Antibody mutations at the surface of a viral GroES

The starting design is an antibody Fv that sits across a loop of the co-chaperonin GroES from an uncultured virus. The target sequence may cover only one domain of the protein.

Target: MADAKLDFQPYGGWVILPNPAAKKRESGIILEDDVANKLRTNVLEVLAVGPDCRQTQVGDTVMVDPSSEAMIVHINEVSYLFVNEFQILGKF

Starting Fv: VH: QVQLVQSGAEVKKPGSSVKVSCKAFGGDSDLAAFSWVRQAPGQGLEWMGRIIPIIGMANYAQKFQGRVTLIADKSTNTAYMELSSLRSEDTAVYYCAGINGDDWTKRTYIWGQGTMVTVSS VL: DIQMTQSPSSLSASVGDRVTITCRASQGIDGMVAWYQQKPEKAPKSLIYAASNLQSGVPSRFSGSGSGTDFTLTISSLQPEDFATYYCQQTLGLPRTFGGGTKVEIK

Predicted complex (target, then binder):
Amino acid sequence: MADAKLDFQPYGGWVILPNPAAKKRESGIILEDDVANKLRTNVLEVLAVGPDCRQTQVGDTVMVDPSSEAMIVHINEVSYLFVNEFQILGKF
Amino acid sequence: QVQLVQSGAEVKKPGSSVKVSCKAFGGDSDLAAFSWVRQAPGQGLEWMGRIIPIIGMANYAQKFQGRVTLIADKSTNTAYMELSSLRSEDTAVYYCAGINGDDWTKRTYIWGQGTMVTVSS
Amino acid sequence: DIQMTQSPSSLSASVGDRVTITCRASQGIDGMVAWYQQKPEKAPKSLIYAASNLQSGVPSRFSGSGSGTDFTLTISSLQPEDFATYYCQQTLGLPRTFGGGTKVEIK
């Protein structure tokens, strides 16, 4: 269920992202080691956005500044990353 | 594990430039970001800037804007910091610090040993 | 720029003392604070990330707390190896501003 709606609405400028520790092989296609080594845990699909987000929307693929912090938050026993929109470098 | 090795100490005259290198060795040394921090003798830590190698994006503290250039060479896993128009107050130890892209959320910084840059007449 | 005001600038303490160091941000930073330890002529060492998360290998006597603009590093029982200078850093925005440092000295 790739597009399952979160039963949680963030406030402010929060952006909810999947926790990359829970993702390893998404399509069932095995990534080669050199391709897998080029993937970064800071390129993620947006799951939810707070009302103050101006340039980020659900479904965007964003690059988070890896020199920033993220909060790890559990919602219904699934872990997610919470970042502020300020921490997003851009989207694809 | 991963180590950052910086270039050696330098003595420079005012008005010149310095370029400090920071090379990553060992482990999975492909770092997602390099930050540069300096420390004048007896003073605190001062953040200078950060570069994201994969997209070549760098951001600088306002104080250094126009004098500092950060460069990353992904092929050699090496970051460079160039500071121009040197003044005596630029005398400091310059540190690089890298962050591992595989687990950036844990803020595992790897610090270089520091490079002393002395600016004197 | 987000300013980080760190206090005290120095303190003297004995082995076994509880030590508290504070940082105040000029605006809310959503818990995006790191803490570092630095010994003379050495690179800084990471202690705490995201206000309260202990880095791997850091002793449990170190803890971080705080929210909004006010953050605290606590050493519950000071050890001989803890005499050092401590820095906070906000990690929400650019530039990634440091506090002025707190030197912890032997009494």
């Amino acid at each position: 269920m790739a597009d399952a709606k979160l039963d949680f609405q963030p406030y402010g400028g929060w952006v909810i992202l999947p926790n990359p520790a829970a993702k390893k092989r998404e399509s069932g296609i095995i990534l080669e080691d050199d391709v897998a080594n080029k993937l970064r845990t800071n390129v993620l699909e947006v799951l939810a956005v707070g009302p103050d987000c101006r340039q980020t929307q659900v479904g965007d693929t964003v690059m988070v500044d890896p020199s920033s912090e993220a909060m790890i938050v559990h919602i219904n026993e699934v872990s997610y990353l919470f970042v502020n929109e300020f921490q997003i470098l851009g989207k694809f | 594990q991963v180590q950052l090795v910086q270039s050696g100490a330098e003595v420079k005259k005012p008005g010149s430039s310095v370029k400090v290198s920071c090379k990553a060795f060992g482990g999975d040394s492909d770092l997602a970001a390099f930050s540069w921090v300096r420390q004048a003798p007896g003073q605190g830590l001062e953040w200078m800037g950060r570069i994201i190698p994969i997209i070549g994006m760098a951001n600088y503290a306002q104080k250094f804007q126009g004098r500092v250039t950060l460069i990353a060479d992904k092929s050699t896993n090496t970051a460079y910091m160039e500071l121009s128009s040197l003044r005596s107050e630029d005398t400091a130890v310059y540190y690089c610090a890298g962050i591992n892209g595989d687990d950036w959320t844990k803020r595992t910084y790897i610090w270089g040993q520091g490079t002393m840059v002395t600016v004197s007449s | 720029d987000i300013q980080m005001t760190q206090s005290p600038s120095s303190l003297s303490a004995s082995v076994g003392d509880r030590v508290t160091i504070t940082c105040r941000a000029s605006q809310g930073i959503d818990g995006m604070v790191a803490w570092y330890q630095q010994k003379p002529e050495k690179a800084p060492k990471s202690l705490i990330y995201a206000a309260s998360n202990l880095q791997s290998g850091v002793p449990s006597r170190f803890s971080g707390s705080g929210s909004g603009t006010d953050f605290t590093l606590t050493i519950s029982s000071l050890q001989p190896e803890d005499f050092a200078t401590y820095y906070c850093q906000q990690t929400l925005g650019l530039p990634r501003t440091f506090g002025g440092g707190t030197k912890v000295e032997i009494k």

Structures and outcomes alike are computed, and no experiment supports any statement about binding. Numbering is sequential along each chain, with H: marking the heavy chain, L: the light chain and no prefix the target.

The target loop runs from D65 to A70. H:R50 and L:R96 form salt bridges with D65, and H:R107 with E69, while H:A32, H:I52 and H:I99 pack against P66. H:W104 lies among T41, N42, V64, P66 and A70, and the light chain reaches W14, N84 and Q87. Each step mutates the best design so far, called the reference, and is compared with it.

Step 1. H:R50A/H:R107V ranks worse than the starting design. In the reference, H:R50 in CDR-H2 pairs with D65, and H:R107 in CDR-H3 pairs with E69 and hydrogen-bonds to the S67 backbone. The variant has no reliable pose. Alanine and valine cannot complement an acidic loop, a plausible cause, although their effects are not separated.

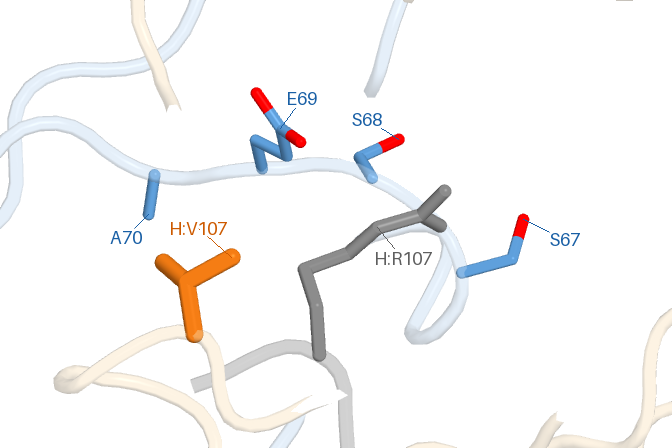
H:R107V beside S67, S68, E69 and A70, with the old side chain gray, the new one orange and the target's residues blue, as in every close-up. Only one of the repeated predictions is pictured each time, with dashes for its possible hydrogen bonds; a bond that most other predictions lack is treated as absent in the text.

Step 2. With H:I55F/L:L92A, predicted binding is weaker. H:I55 in CDR-H2 rests on M63, and L:L92 in CDR-L3 on N84 and Q87. The model cannot place the variant with confidence, so crowding by phenylalanine and lost packing at alanine both remain conjectures. The starting design is still the reference.

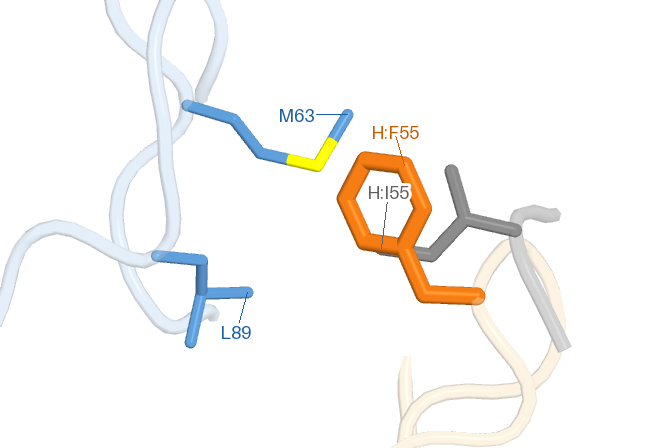
H:I55F with target M63 and L89.

Step 3. H:L31I/L:G93M ranks better and becomes the reference. Position H:31 in CDR-H1 makes no lasting target contact with either residue. In CDR-L3, methionine replaces a glycine that had none either and packs against F86, while L:T91 gains a backbone hydrogen bond to Q87. A flexible nonpolar chain suits an aromatic partner and is the more visible explanation, but H:L31I may contribute indirectly.

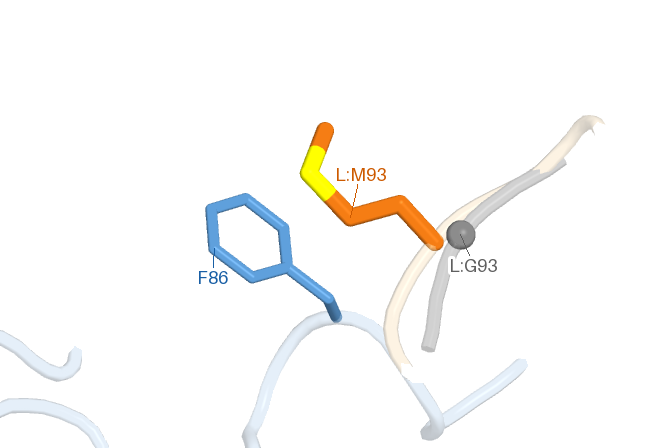
L:G93M with target F86.

Step 4. H:I54M leaves the ranking about the same. This CDR-H2 side chain packs on R40 as isoleucine and on L39 as methionine. Trading one packing partner for its neighbour appears to bring little, and the mutation is not kept.

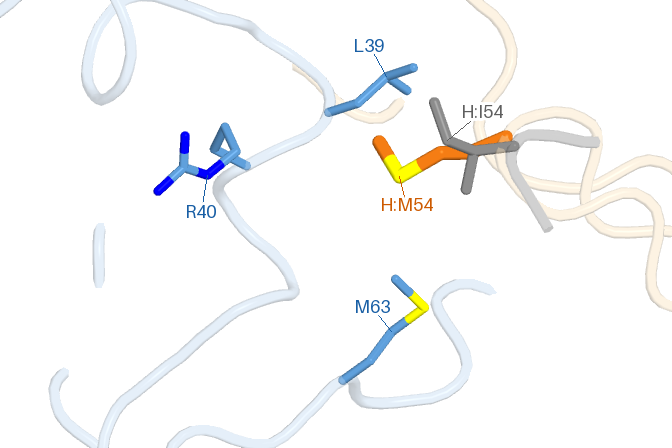
H:I54M among target L39, R40 and M63.

Step 5. The H:A32Q variant is more likely to bind, by the model, and is the new reference. Both alanine and glutamine at this CDR-H1 position pack on P66. Elsewhere, H:I99 loses its contact with P66 and H:D102 its salt bridge with K38. The longer side chain may cover the proline more fully, but the contacts do not explain the gain.

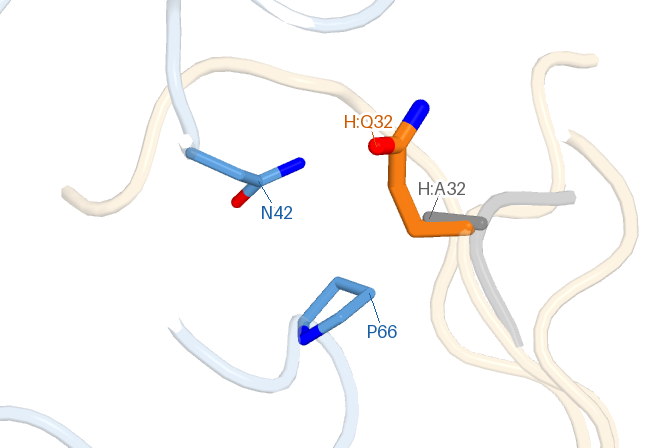
H:A32Q near N42 and P66, with the old binder laid onto the new pose.

Step 6. H:R50I is predicted to bind more weakly and is dropped. Arginine forms a salt bridge with D65 and both hydrogen-bonds to and packs on S67, whereas isoleucine only grazes S67. This single mutation suggests that the site needs a long, positively charged hydrogen-bond donor, in keeping with step 1.

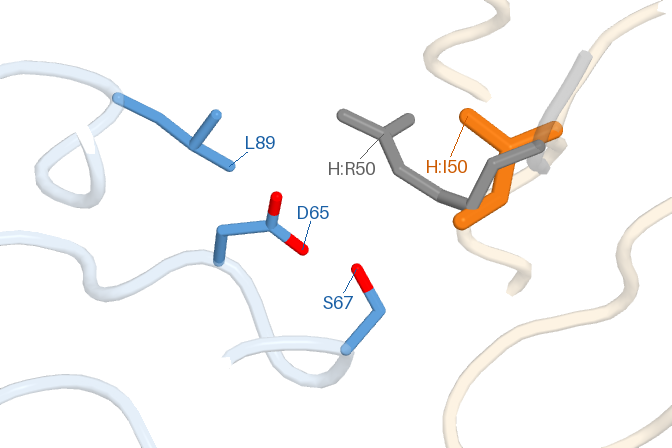
H:R50I with target D65, S67 and L89.

Step 7. H:D102R/L:L92V ranks level with the reference and is not adopted. In CDR-H3, arginine keeps the aspartate's contacts with T41 and adds a salt bridge with D33, a hydrogen bond to the N37 backbone and packing on K38. The shorter valine at L:92 holds N84 but no longer reaches F86, and H:W104 loses P66. Gains and losses may cancel, or neither may matter much.

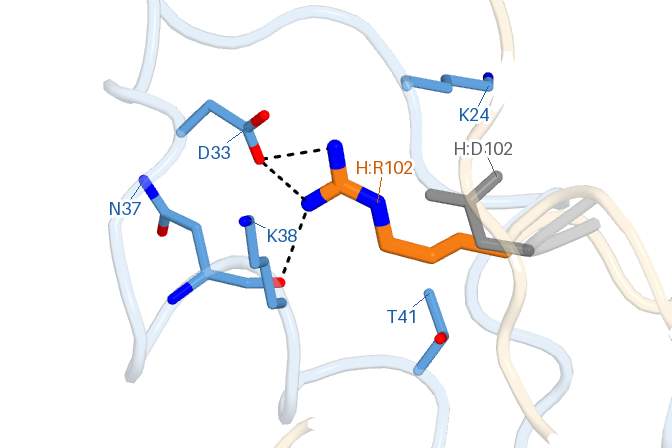
H:D102R with target K24, D33, N37, K38 and T41.

Step 8. Predicted binding is much weaker for H:I99T/L:L92F, so the reference stands. H:I99 in CDR-H3 packs on S67; threonine instead packs on P66 and hydrogen-bonds to its backbone, while H:R107 loses its own bond to that backbone. Phenylalanine at L:92 touches N84 and F86, as leucine does. A disturbed CDR-H3 or an awkward fit of the ring could be responsible.

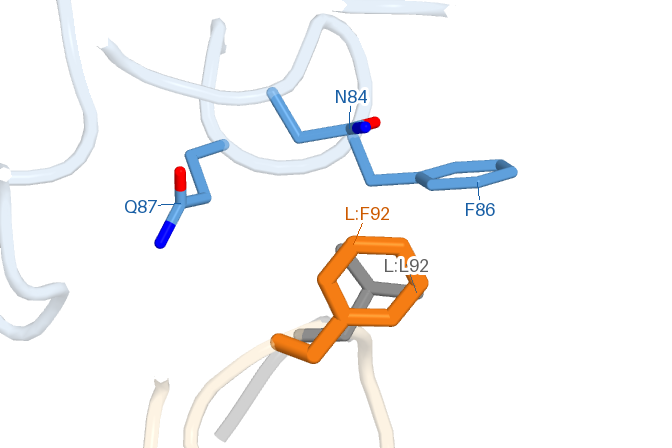
L:L92F with target N84, F86 and Q87.

Step 9. H:I99Y/L:G31I is predicted to bind more tightly, and both mutations are carried forward. Tyrosine keeps the packing on S67. In CDR-L1, isoleucine covers W14 and M71, where glycine made no stable contact. H:D30 gains a salt bridge with K38, H:A33 packing on P66 and H:T105 a hydrogen bond to N19, while H:W104 loses P66 and L:D30 its bond to N84. Burying the nonpolar W14 and M71 is a reasonable source of the gain, though the tyrosine may share in it.

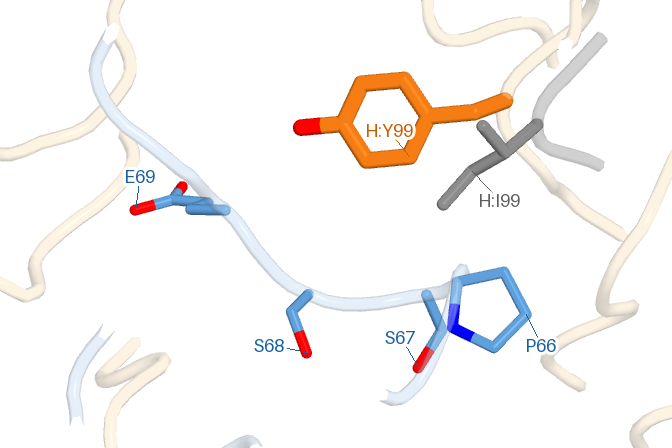
H:I99Y beside target P66, S67, S68 and E69.

Step 10. H:Q32Y ranks worse and is discarded. Tyrosine keeps the glutamine's contact with P66 and adds K38. H:R50 gains packing on D65, and H:T105 exchanges its hydrogen bond to N19 for packing on I72. Since glutamine outranks both alanine and tyrosine in their respective comparisons, the position may prefer a flexible side chain of intermediate size.

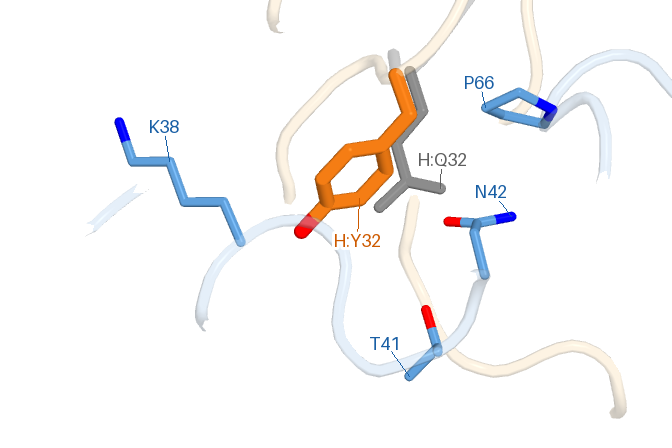
H:Q32Y with target K38, T41, N42 and P66.

Step 11. The model finds H:A33E/H:Y99S far less likely to bind. In the reference, H:A33 in CDR-H1 sits against P66 and S67, and H:Y99 against S67. No dependable pose emerges for the variant. Glutamate would bring bulk and negative charge close to an acidic loop, and serine would remove most of the tyrosine's surface; either could do the damage. Neither is kept.

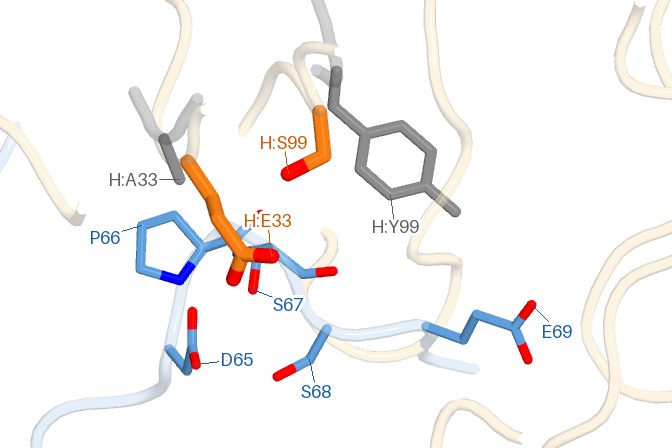
H:A33E/H:Y99S beside D65, P66, S67, S68 and E69, with the variant laid onto the earlier design's pose.

Step 12. H:R107N/L:Y49N ranks far worse, leaving the reference unchanged. H:R107 here hydrogen-bonds to the backbone of P66 and S68, but asparagine makes no persistent contact, probably because it is too short. Framework position L:49 packs on E69 with either residue. H:D102 also loses T41, H:T105 loses N19 and L:A50 loses M71. The lost backbone bonds are a likely factor, though the smaller residue at L:49 may also count.

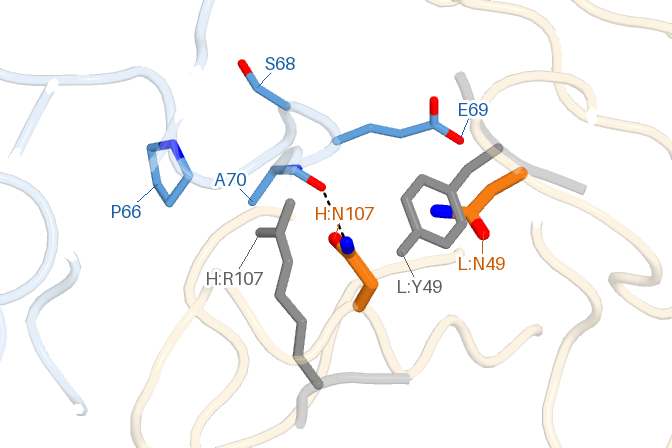
H:R107N/L:Y49N with target P66, S68, E69 and A70.

Step 13. H:Y99P/L:M32N has much weaker predicted binding and is set aside. Proline gives up the packing on S67 and only brushes P66. In CDR-L1, asparagine hydrogen-bonds to Q87 where methionine packed on E69. Other contacts rearrange: H:D30 loses its salt bridge with K38, and H:I52 takes over L89 from H:M57. Proline may distort CDR-H3. Threonine, serine and proline at H:99 all accompany large drops, but always alongside a second mutation.

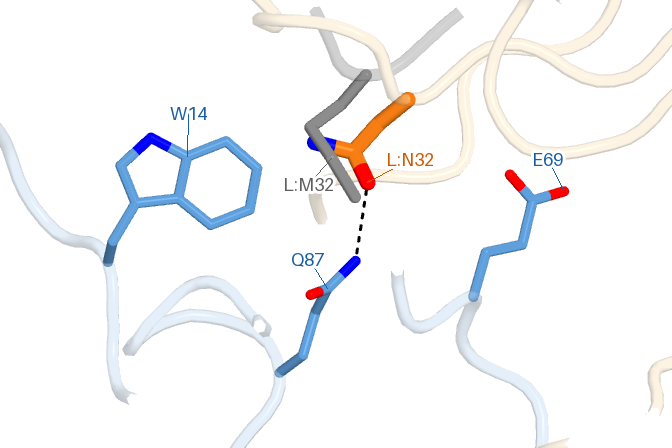
L:M32N with target W14, E69 and Q87.

Step 14. H:R50I/L:R96Q is far less likely to bind, by the model, and is not retained. Both arginines form salt bridges with D65, and L:R96 in CDR-L3 also hydrogen-bonds to the side chain and backbone of S67. The variant's pose is too uncertain to interpret. The drop exceeds that for H:R50I alone in step 6, which suggests a role for L:R96, although the references differ.

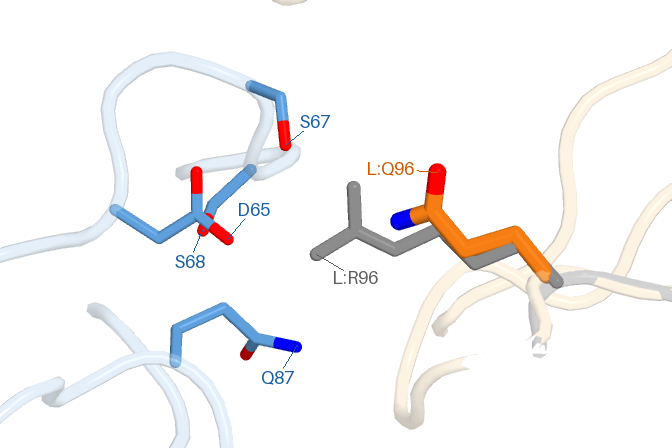
L:R96Q near D65, S67, S68 and Q87, with the variant laid onto the earlier design's pose.

Step 15. H:D102T/H:D103S makes little difference to predicted binding, and the reference stays. H:D102 packs on T41, whereas threonine only skims K38 and T41. H:D103 has a marginal contact with A21 that serine lacks. H:D30 gains packing on K38, H:I52 on L89 and H:W104 on P66. Together with step 7, this suggests that these CDR-H3 acidic charges are dispensable.

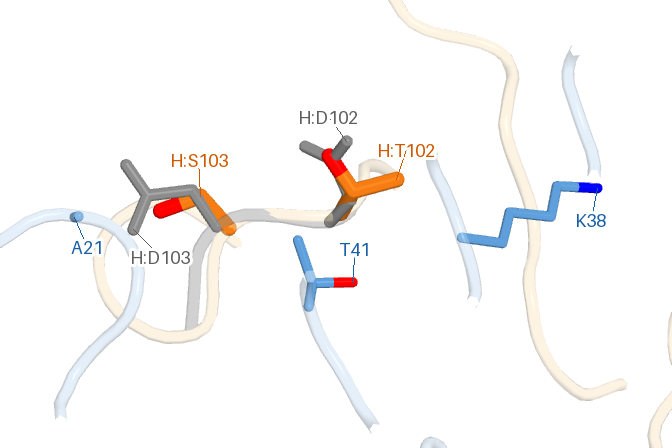
H:D102T/H:D103S with target A21, K38 and T41.

Step 16. L:V33N ranks about equally with the reference and is not taken forward. Valine and asparagine at this CDR-L1 position both make only glancing contact with E69, so the change in polarity probably has little to act on at the interface.

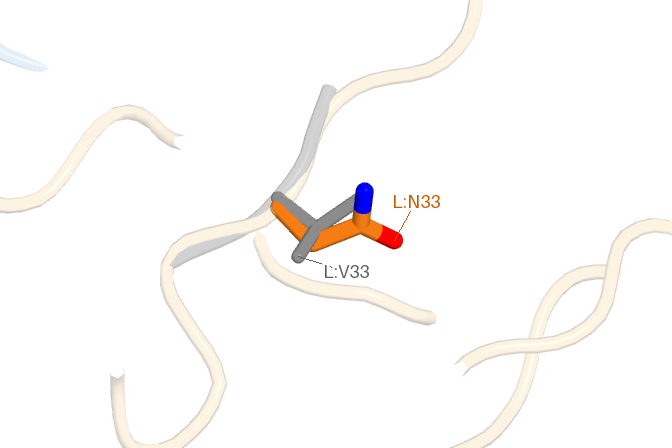
L:V33N, with no target residue close enough to be drawn.

Step 17. H:W104V/L:I31G is predicted to bind much more weakly, and both mutations are dropped. H:W104 in CDR-H3 packs among P20, V64, A70 and L81 and hydrogen-bonds to the T41 backbone; valine retains only L81. Glycine at L:31 gives up W14 and M71. L:D30 regains its bond to N84, but L:A50 loses M71 and H:T105 loses N19. Uncovering nonpolar surface at both sites probably explains the drop, in unknown shares.

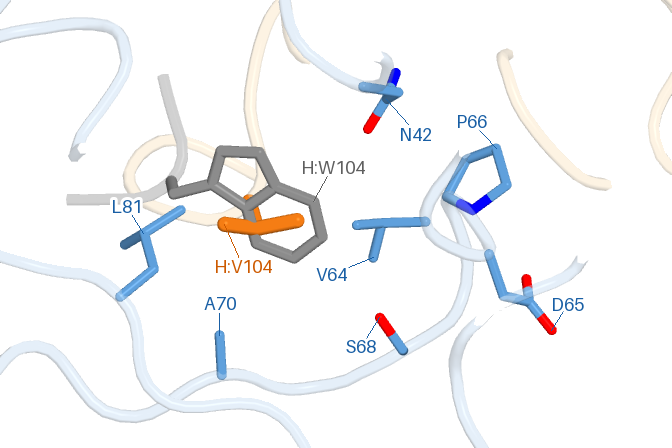
H:W104V with target N42, V64, D65, P66, S68, A70 and L81.

Step 18. H:I52E ranks far worse and is rejected. This CDR-H2 position packs on P66 with either residue, but L:R96 loses its salt bridge with D65, H:R50 its packing on S67 and H:T105 its bond to N19. New packing of H:R50 on D65 and H:T105 on I72 does not compensate. A carboxylate here probably repels D65 and disturbs the arginines around it.

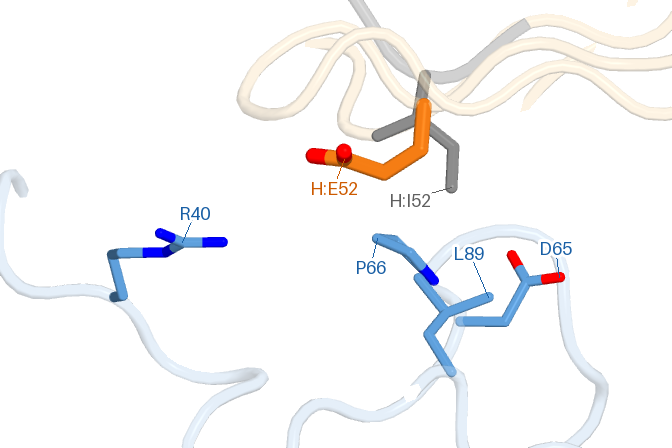
H:I52E with target R40, D65, P66 and L89.

The best design overall is the one from step 9, carrying H:L31I/H:A32Q/H:I99Y/L:G31I/L:G93M. It ranks far better than the start, and its interface is predicted with moderate confidence.

Final Fv: VH: QVQLVQSGAEVKKPGSSVKVSCKAFGGDSDIQAFSWVRQAPGQGLEWMGRIIPIIGMANYAQKFQGRVTLIADKSTNTAYMELSSLRSEDTAVYYCAGYNGDDWTKRTYIWGQGTMVTVSS VL: DIQMTQSPSSLSASVGDRVTITCRASQGIDIMVAWYQQKPEKAPKSLIYAASNLQSGVPSRFSGSGSGTDFTLTISSLQPEDFATYYCQQTLMLPRTFGGGTKVEIK

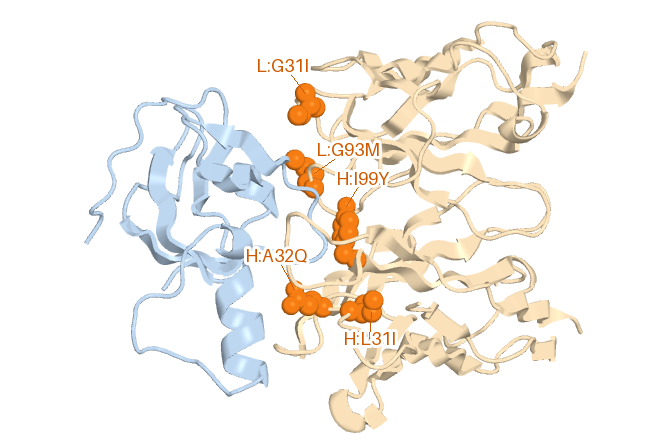
The whole final complex, with the target pale blue, the binder pale orange and the side chains that differ from the start as orange spheres.

The predictions favor a binder that meets the D65–A70 loop with arginines: H:R50 and L:R96 at D65 and S67, and H:R107 along the loop backbone. Around P66 they favor a nonpolar residue at H:52 and glutamine at H:32. Single mutations support these choices at H:50, H:52 and H:32.

Paired mutations give less certain support to tryptophan at H:104 among P20, V64, A70 and L81, a large side chain such as tyrosine at H:99, and nonpolar residues at L:31 over W14 and M71 and at L:93 against F86. Positions H:54, H:102, H:103 and L:33 appear tolerant of the substitutions tried. The predictions argue against removing the arginines, placing acidic residues near D65 and P66, or shrinking the side chains that cover the target's nonpolar patches.